# Antibody Fv edits against a zinc finger CGNR domain-containing protein

Target, a zinc finger CGNR domain-containing protein from Actinomycetota (possibly one domain of it): MQLSSVTQSEIRVTLELAFQLANRATDDTLDIRQTLLDDGFSRAATASSASIHRVGRRLAQLTPLLRELHAMTTLDAAARINEELTELPIAPAIVEHDGVPAHIHWTPNTATFDDQVITDIVIALAQEVCEHGTARFGRCDAEGCDDLFYDATRNRSRRFCDDPRCASRTHTADHRARRKAGAP

Starting Fv, numbered sequentially along each chain: VH: QVQLQQSGPEDVKPGASVKISCKASGYSITDSIYSWNWVKQSPGKGLEWLAHIEVDGDALYNPSLKSRATLTVDKSSSTVYLELRSLTSEDSSVYYCARMDYGPNEVAMAYWGQGTTVTVSS VL: DIVMTQTPSSLPVSLGDQASISCRSSQSLVLSDGITFLEWYLQKPGQSPKLLIYKVSNRASGVPDRFSGSGSGTDFTLKISRVEAEDLGIYYCFQIHDGRFTFGAGTKLELK

Co-folded model of the target and the binder:
Amino acid sequence: MQLSSVTQSEIRVTLELAFQLANRATDDTLDIRQTLLDDGFSRAATASSASIHRVGRRLAQLTPLLRELHAMTTLDAAARINEELTELPIAPAIVEHDGVPAHIHWTPNTATFDDQVITDIVIALAQEVCEHGTARFGRCDAEGCDDLFYDATRNRSRRFCDDPRCASRTHTADHRARRKAGAP
Amino acid sequence: QVQLQQSGPEDVKPGASVKISCKASGYSITDSIYSWNWVKQSPGKGLEWLAHIEVDGDALYNPSLKSRATLTVDKSSSTVYLELRSLTSEDSSVYYCARMDYGPNEVAMAYWGQGTTVTVSS
Amino acid sequence: DIVMTQTPSSLPVSLGDQASISCRSSQSLVLSDGITFLEWYLQKPGQSPKLLIYKVSNRASGVPDRFSGSGSGTDFTLKISRVEAEDLGIYYCFQIHDGRFTFGAGTKLELK
Repeated sequence: MQLSSVTQSEIRVTLELAFQLANRATDDTLDIRQTLLDDGFSRAATASSASIHRVGRRLAQLTPLLRELHAMTTLDAAARINEELTELPIAPAIVEHDGVPAHIHWTPNTATFDDQVITDIVIALAQEVCEHGTARFGRCDAEGCDDLFYDATRNRSRRFCDDPRCASRTHTADHRARRKAGAP
Repeated sequence: QVQLQQSGPEDVKPGASVKISCKASGYSITDSIYSWNWVKQSPGKGLEWLAHIEVDGDALYNPSLKSRATLTVDKSSSTVYLELRSLTSEDSSVYYCARMDYGPNEVAMAYWGQGTTVTVSS
Repeated sequence: DIVMTQTPSSLPVSLGDQASISCRSSQSLVLSDGITFLEWYLQKPGQSPKLLIYKVSNRASGVPDRFSGSGSGTDFTLKISRVEAEDLGIYYCFQIHDGRFTFGAGTKLELK
């Protein structure tokens, strides 16, 4: 069964957020509140600093899973994601509010902000694995870069994270290597 | 449509405490994520934001309250409370509650209570 | 603390005039991607405040299209293209930035 194009778009946005936060988990300059706001978590605008810090801590706990997904089988990924799901306050409801069509809210409206964020991420992982397995989880090919990304391309052709310098550096290195080896 | 009903007027002495309630009611088939704000208006003056609380109890306070306020929420009755302690004549004001709703890139106080007048007189 | 400065404090108008109210913040309210939580509220005499504009330029439900908001960074404007009697009252700007909340001091829109 295939999810609607709107739902697939929401999954993509959520997974890109999760990888962006995981890639920068050790960056002390990362503005978690700002990153959440940029990706549509408007509740971050009014969240306390303590609430934002809880999101950060729980993302750090989730990061080892996020870093391993690209190399897992579908069955292994499902097992790990199921472990995460058992600890979350999942209570789906259909919601509608100004300017937003009806959609599913995975946590109760009484959930803490950190529960809302983590649950949305883990649900997006679950939905992605059900639809595409782990095929769209990637790690940057550039030397010296370990950044994760979500490959939304149709043919899974993406090689690099969002930093355009990673593609540029790799192209230059490949060209030099080909010339050294005497390739045509 | 959501409606906010606040508790009635308070006439108190300096040094006392007051606890004001704000109850949400009305149409909501499936509520969005929302929070509560308290806003003060002294006689003849403008609006001053006082405090914000999420349904889970996560709260932010205007430093001008000097730790004299406590917000609490009763999830089961959709009621929020503002307790304000150590009142002085400067606390004589109308106190509004407002519900802040969240959507993608949207944060706004769309629903307001009728206001609660607190009079502190010696 | 972010300070919001509204000008003018009082704006006398005739019905049918265009009115313009300014709100200036002490620091930039722009988030990455240009998102700004800047709102406008109207309080009529004896009434609770009412939301007019959210996110700089979006009209709330039921707000007539003669109201428009604009601006970015530190400078924001509310315009009323043709003032009607029901528009009289005190207008407040309001900002939310990094868990900080601030009203402007208000602008009274009143008849000449």

All structures and effects on binding were computed, not measured.

Trial 1. The edit H:Glu106Trp replaced a CDR-H3 glutamate that grazed Ser42 (H: and L: mark the heavy and light chains; target residues have no prefix). Predicted binding was about the same as for the parent, meaning the best design so far. The tryptophan made a backbone hydrogen bond to Ser42 and rested against His97, but H:Pro104 lost its own His97 contact, so gain and loss may have cancelled.

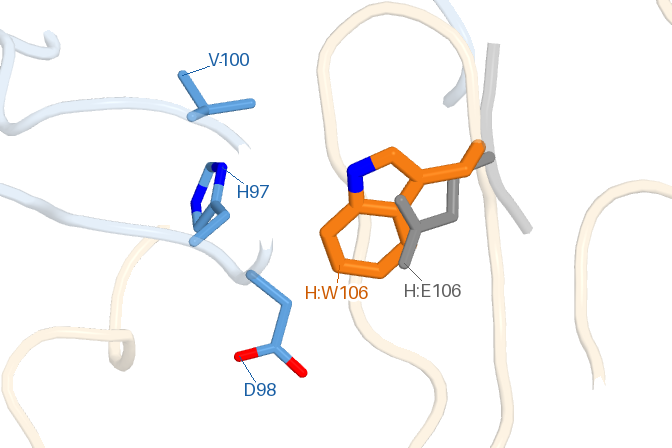
H:Glu106Trp, with the old side chain in gray, the new one in orange and target residues His97, Asp98 and Val100 in blue. The close-ups each come from a single predicted structure, whose polar contacts are dashed; the text follows the consensus of the predictions, so the two can differ.

Trial 2. H:Tyr102Leu changed a CDR-H3 tyrosine that lay against the helical residues Ser42, Arg43 and Thr46 and hydrogen-bonded to Thr46. The variant was predicted to bind worse and was dropped. It could not be placed reliably on the target, perhaps because leucine lacks both the broad ring and the hydroxyl.

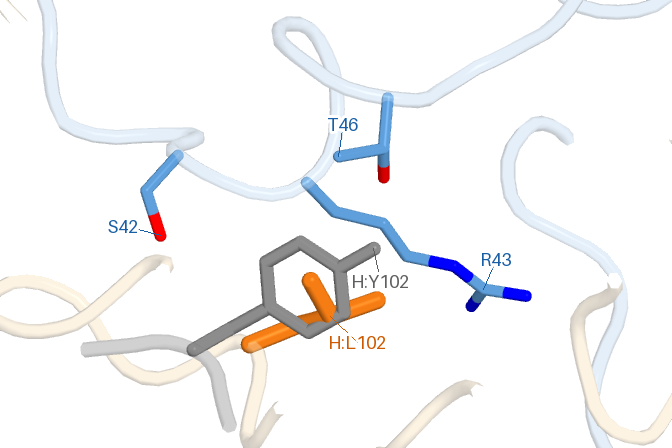
H:Tyr102Leu beside target Ser42, Arg43 and Thr46.

Trial 3. H:Tyr102Asn, L:Leu31Ile and L:Phe101Val were made together. The tyrosine had covered Ser42, Arg43 and Thr46, the CDR-L1 leucine had touched Gln34 and Leu37, and the CDR-L3 phenylalanine had met Thr46. The combination was predicted to diminish binding greatly and was discarded. No dependable model of the complex emerged. Losing two aromatic rings around Thr46 was a plausible cause, although no edit was isolated.

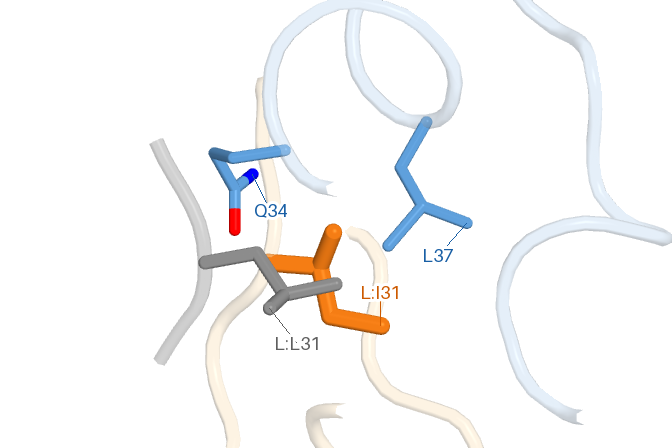
L:Leu31Ile with target Gln34 and Leu37.

Trial 4. H:Asn105Gly removed a CDR-H3 side chain that had no consistent target contact. Predicted binding was essentially unchanged, and the parent was retained. The glycine only brushed Ser42, suggesting that this position contributed little.

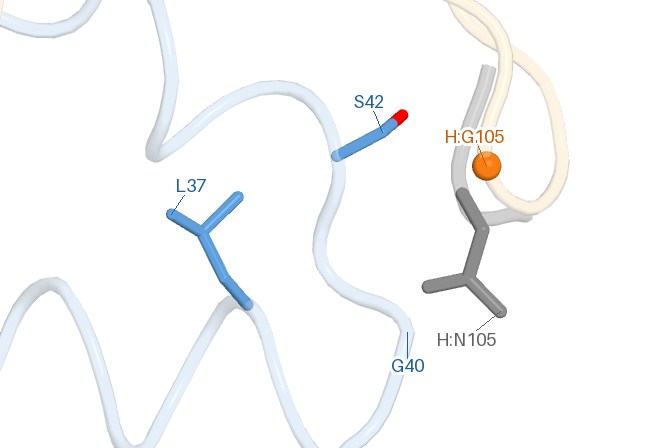
H:Asn105Gly with target Leu37, Gly40 and Ser42.

Trial 5. In CDR-H2, H:Val55Leu lengthened a side chain that touched Thr110 in a target loop. This design was predicted to bind more tightly and became the parent. Leucine reached Asn109 as well as Thr110, the H:Ser32 backbone gained a hydrogen bond to Asn109, and H:Asp56 formed a salt bridge with Arg43. The extra reach probably seated the heavy chain better against this loop.

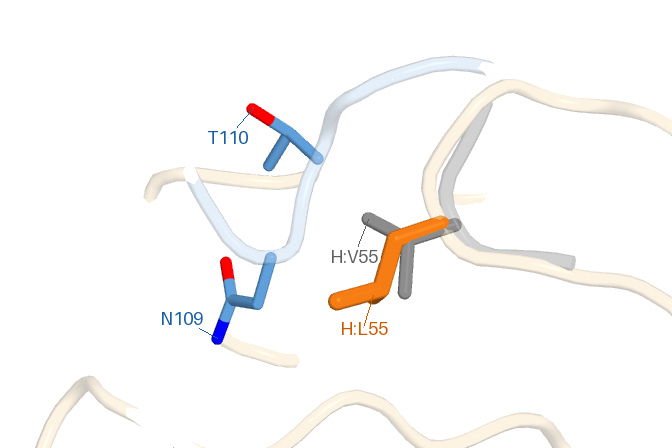
H:Val55Leu beside target Asn109 and Thr110.

Trial 6. H:Thr30Pro altered a CDR-H1 residue with no lasting target contact. The edit was predicted to boost binding and was carried forward. Proline only skimmed the strand residues Ile94 and Val95, while H:Asp31 gained contact with Ala93 and H:Glu54 lost its packing against Arg43. Because proline restricts the backbone, the benefit may have come from loop shape more than direct contact.

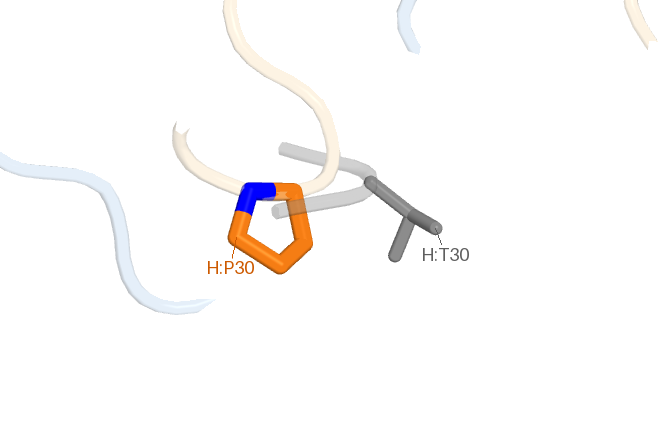
H:Thr30Pro, with no target residue close enough to be drawn.

Trial 7. H:Leu55Tyr replaced the leucine lying against Asn109 and Thr110. The variant was predicted to bind far more weakly, so leucine stayed. The bound arrangement was too uncertain to assign contacts. Together with trial 5, this suggested a site that suited leucine's length but could not accommodate a bulky, rigid ring.

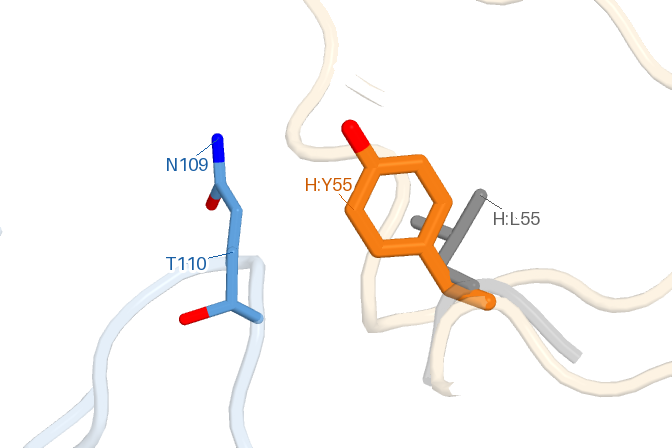
H:Leu55Tyr beside target Asn109 and Thr110.

Trial 8. H:Ser32Gly changed a CDR-H1 serine whose backbone hydrogen-bonded to Asn109. The design was predicted to bind about as well as the parent and was not adopted. Glycine kept that bond, which needs no side chain and probably explained the tolerance. Elsewhere, H:Glu54 met Arg43 and L:Ser32 met Gln34, while H:Asp31 lost its Ala93 contact.

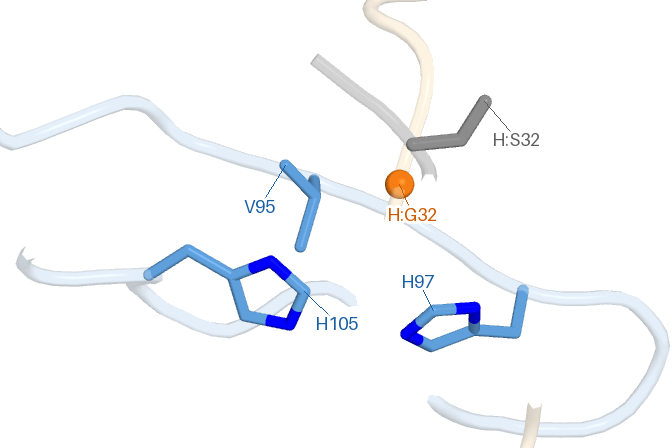
H:Ser32Gly with target Val95, His97 and His105.

Trial 9. H:Ile33Lys, H:Asp58Glu and H:Val107Ile spanned the three heavy-chain CDRs. The isoleucine had touched Arg43, His105 and Asn109, the aspartate had hydrogen-bonded to Ser48 and Ser51, and the valine had met Ser42 and Ala45. The variant was predicted to bind worse and was set aside. H:Lys33 lost the Arg43 contact but bonded to the Thr107 backbone. H:Glu58 gained a salt bridge with Arg54 and kept its bonds to both serine side chains, but lost one to the Ser48 backbone. H:Ile107 no longer packed against Ala45. A positive charge near Arg43 may have been unfavorable, though the three effects could not be separated.

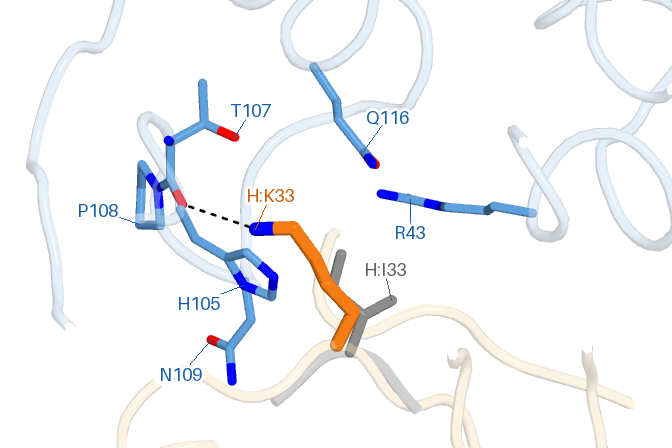
H:Ile33Lys among target Arg43, His105, Thr107, Pro108, Asn109 and Gln116.

Trial 10. H:Ile29Ser shortened a CDR-H1 side chain that rested on Val95 and Glu96. Predicted binding hardly moved, and the parent stood. Serine made no persistent contact, implying that the isoleucine's packing added little.

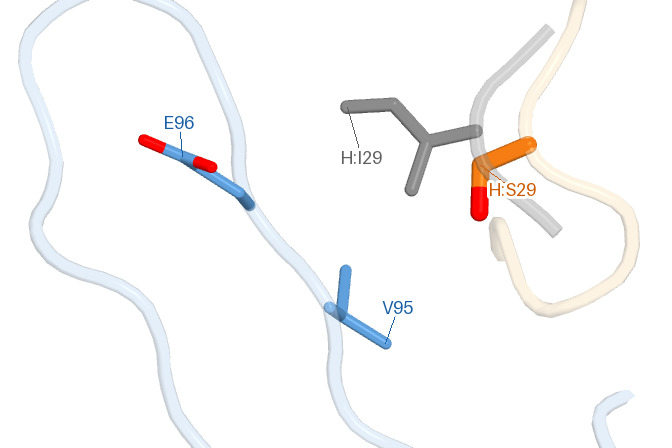
H:Ile29Ser with target Val95 and Glu96.

Trial 11. L:Asp33Asn neutralized a CDR-L1 aspartate that lightly touched Asp38. The edit was predicted to leave binding much the same and was not kept. Asparagine packed against Asp38 and made a backbone hydrogen bond to it. Any repulsion between the two aspartates had apparently cost little.

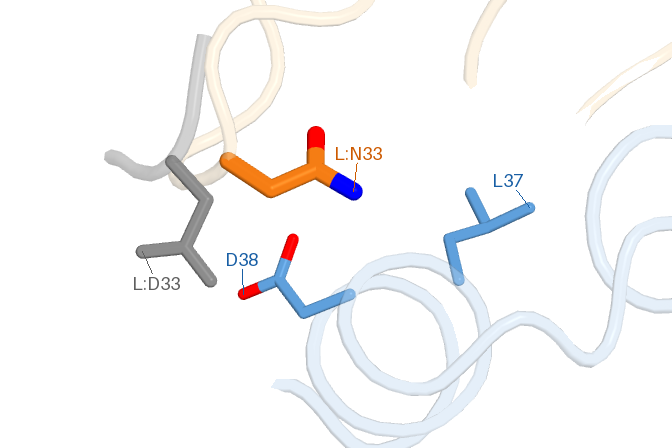
L:Asp33Asn beside target Leu37 and Asp38.

Trial 12. H:Asp58Leu replaced the CDR-H2 aspartate that hydrogen-bonded to the Ser48 backbone and the Ser48 and Ser51 side chains. This design was predicted to bind far worse and was rejected. Leucine only grazed Ser48, Ser51 and Arg54, although L:Ser32 gained contact with Gln34. A hydrocarbon side chain cannot accept hydrogen bonds, so loss of this polar network was the likely cause.

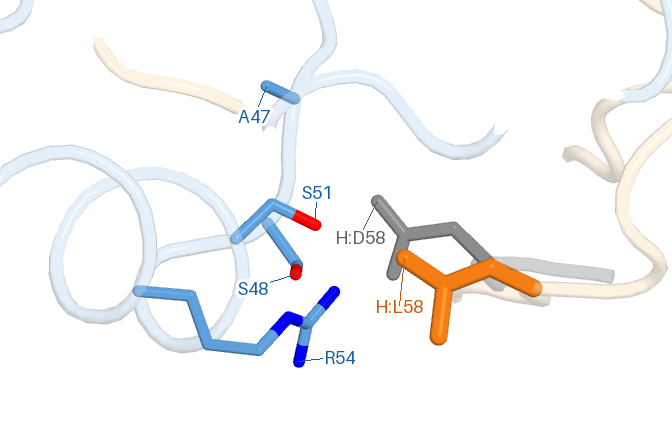
H:Asp58Leu with target Ala47, Ser48, Ser51 and Arg54.

Trial 13. H:Asp31Thr changed the CDR-H1 residue lying against Ala93. With predicted binding about level, the parent was retained. Threonine kept that contact and hydrogen-bonded to the Ile94 backbone, and L:Ser32 met Gln34. The contacts did not explain why these additions brought no gain.

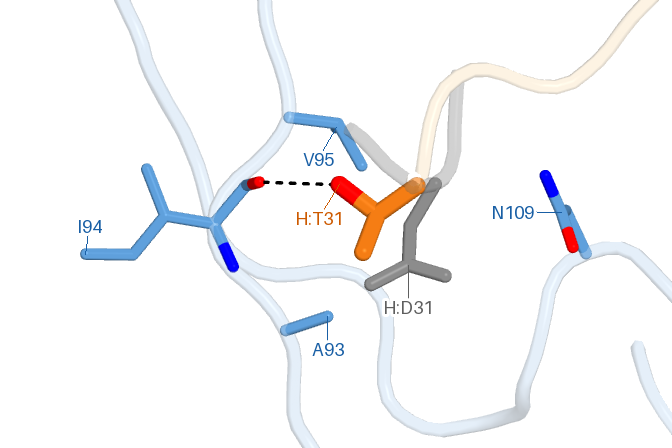
H:Asp31Thr with target Ala93, Ile94, Val95 and Asn109.

Trial 14. H:Asp31Gly, H:Ile33Tyr and L:Gly99Ala were combined. The aspartate had touched Ala93, the isoleucine had met Arg43, His105 and Asn109, and the CDR-L3 glycine had brushed Arg33 and Ala45. The variant was predicted to bind better and became the parent. H:Gly31 made a backbone hydrogen bond to His105. H:Tyr33 kept the isoleucine's contacts, reached Gln116 and hydrogen-bonded to Thr107. L:Ala99 touched Thr46 and formed a backbone-to-backbone bond with Ala45, as glycine had in the starting design, and L:Ser32 gained contact with Gln34. The added packing and hydrogen bonds probably helped, but no single edit could be credited.

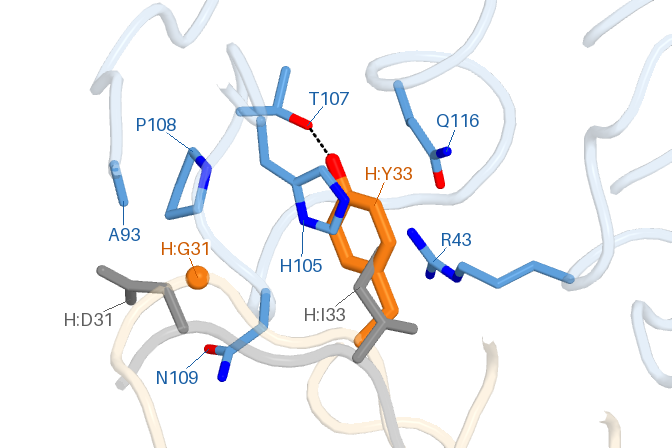
H:Ile33Tyr and H:Asp31Gly among target Arg43, Ala93, His105, Thr107, Pro108, Asn109 and Gln116.

Trial 15. H:His52Val, H:Tyr102Gln and L:Ile35Val were introduced together. The CDR-H2 histidine had touched Thr46, the tyrosine had covered Ser42, Arg43 and Thr46, and the CDR-L1 isoleucine had skimmed Leu37 and Asp38. The design was predicted to bind much more weakly and was dropped. H:Val52 still touched Thr46, whereas L:Val35 had no stable contact. H:Gln102 kept the Arg43 contact and Thr46 hydrogen bond but no longer packed against Ser42 or Thr46. Light-chain contacts also shifted, and L:Asp98 lost a salt bridge with Arg33. In line with trials 2 and 3, the missing ring was a likely cause, though the other edits may have contributed.

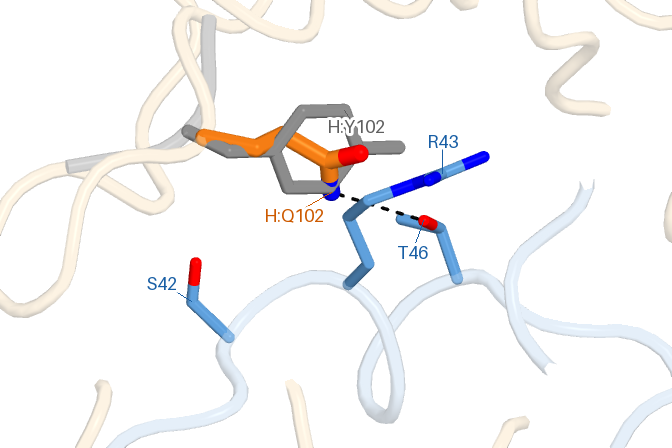
H:Tyr102Gln beside target Ser42, Arg43 and Thr46.

Trial 16. H:Asn105Gly was repeated on the current parent, where the asparagine still made no consistent contact. Binding was again predicted to be about the same, and the edit was not kept. Glycine merely grazed Ser42, supporting a minor role for this position.

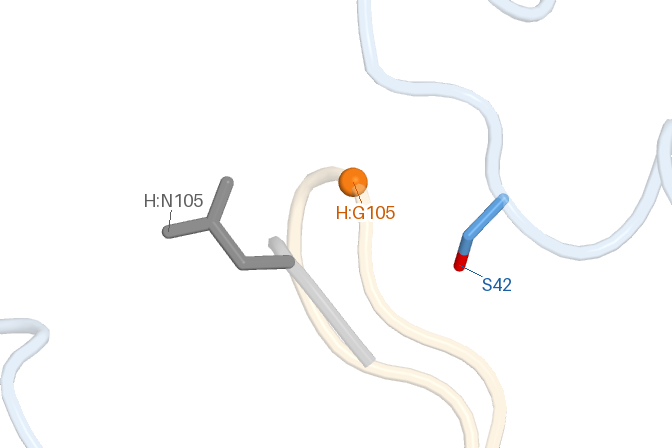
H:Asn105Gly with target Ser42.

The best design came from trial 14 and carried H:Thr30Pro, H:Asp31Gly, H:Ile33Tyr, H:Val55Leu and L:Gly99Ala. It was predicted to bind far better than the starting Fv, with a confidently modelled interface.

Final sequence: VH: QVQLQQSGPEDVKPGASVKISCKASGYSIPGSYYSWNWVKQSPGKGLEWLAHIELDGDALYNPSLKSRATLTVDKSSSTVYLELRSLTSEDSSVYYCARMDYGPNEVAMAYWGQGTTVTVSS VL: DIVMTQTPSSLPVSLGDQASISCRSSQSLVLSDGITFLEWYLQKPGQSPKLLIYKVSNRASGVPDRFSGSGSGTDFTLKISRVEAEDLGIYYCFQIHDARFTFGAGTKLELK

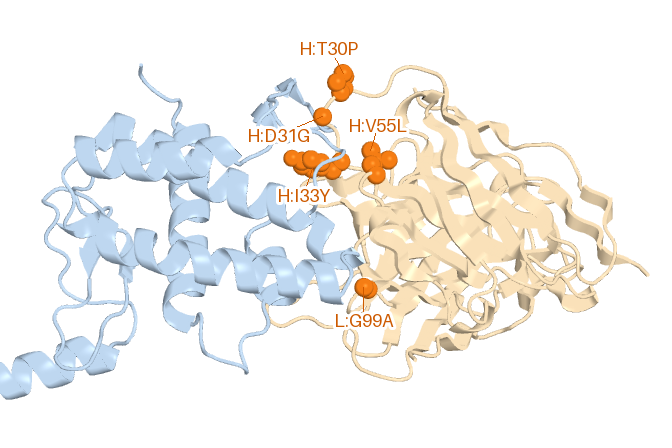
The final complex, with the target in pale blue, the Fv in pale orange and side chains that differ from the start as orange spheres.

Overall, the predictions favored covering the target's helical surface at Ser42, Arg43, Ala45 and Thr46. Tyrosine was preferred at H:102, alongside H:Glu54 paired with Arg43 and the rings of L:Phe37 and L:Phe101 against Ala45 and Thr46. They also favored a short hydrogen-bond acceptor, aspartate, at H:58 for Ser48 and Ser51, a medium aliphatic side chain, leucine, at H:55 for Asn109 and Thr110, and proline at H:30. H:Gly31, H:Tyr33 and L:Ala99 were favored as a set. The predictions argued against losing the ring at H:102, placing leucine at H:58 or tyrosine at H:55 and, less certainly, putting a positive charge at H:33. The edits tried at H:29, H:32, H:105, H:106 and L:33 made little predicted difference, even when they added contacts.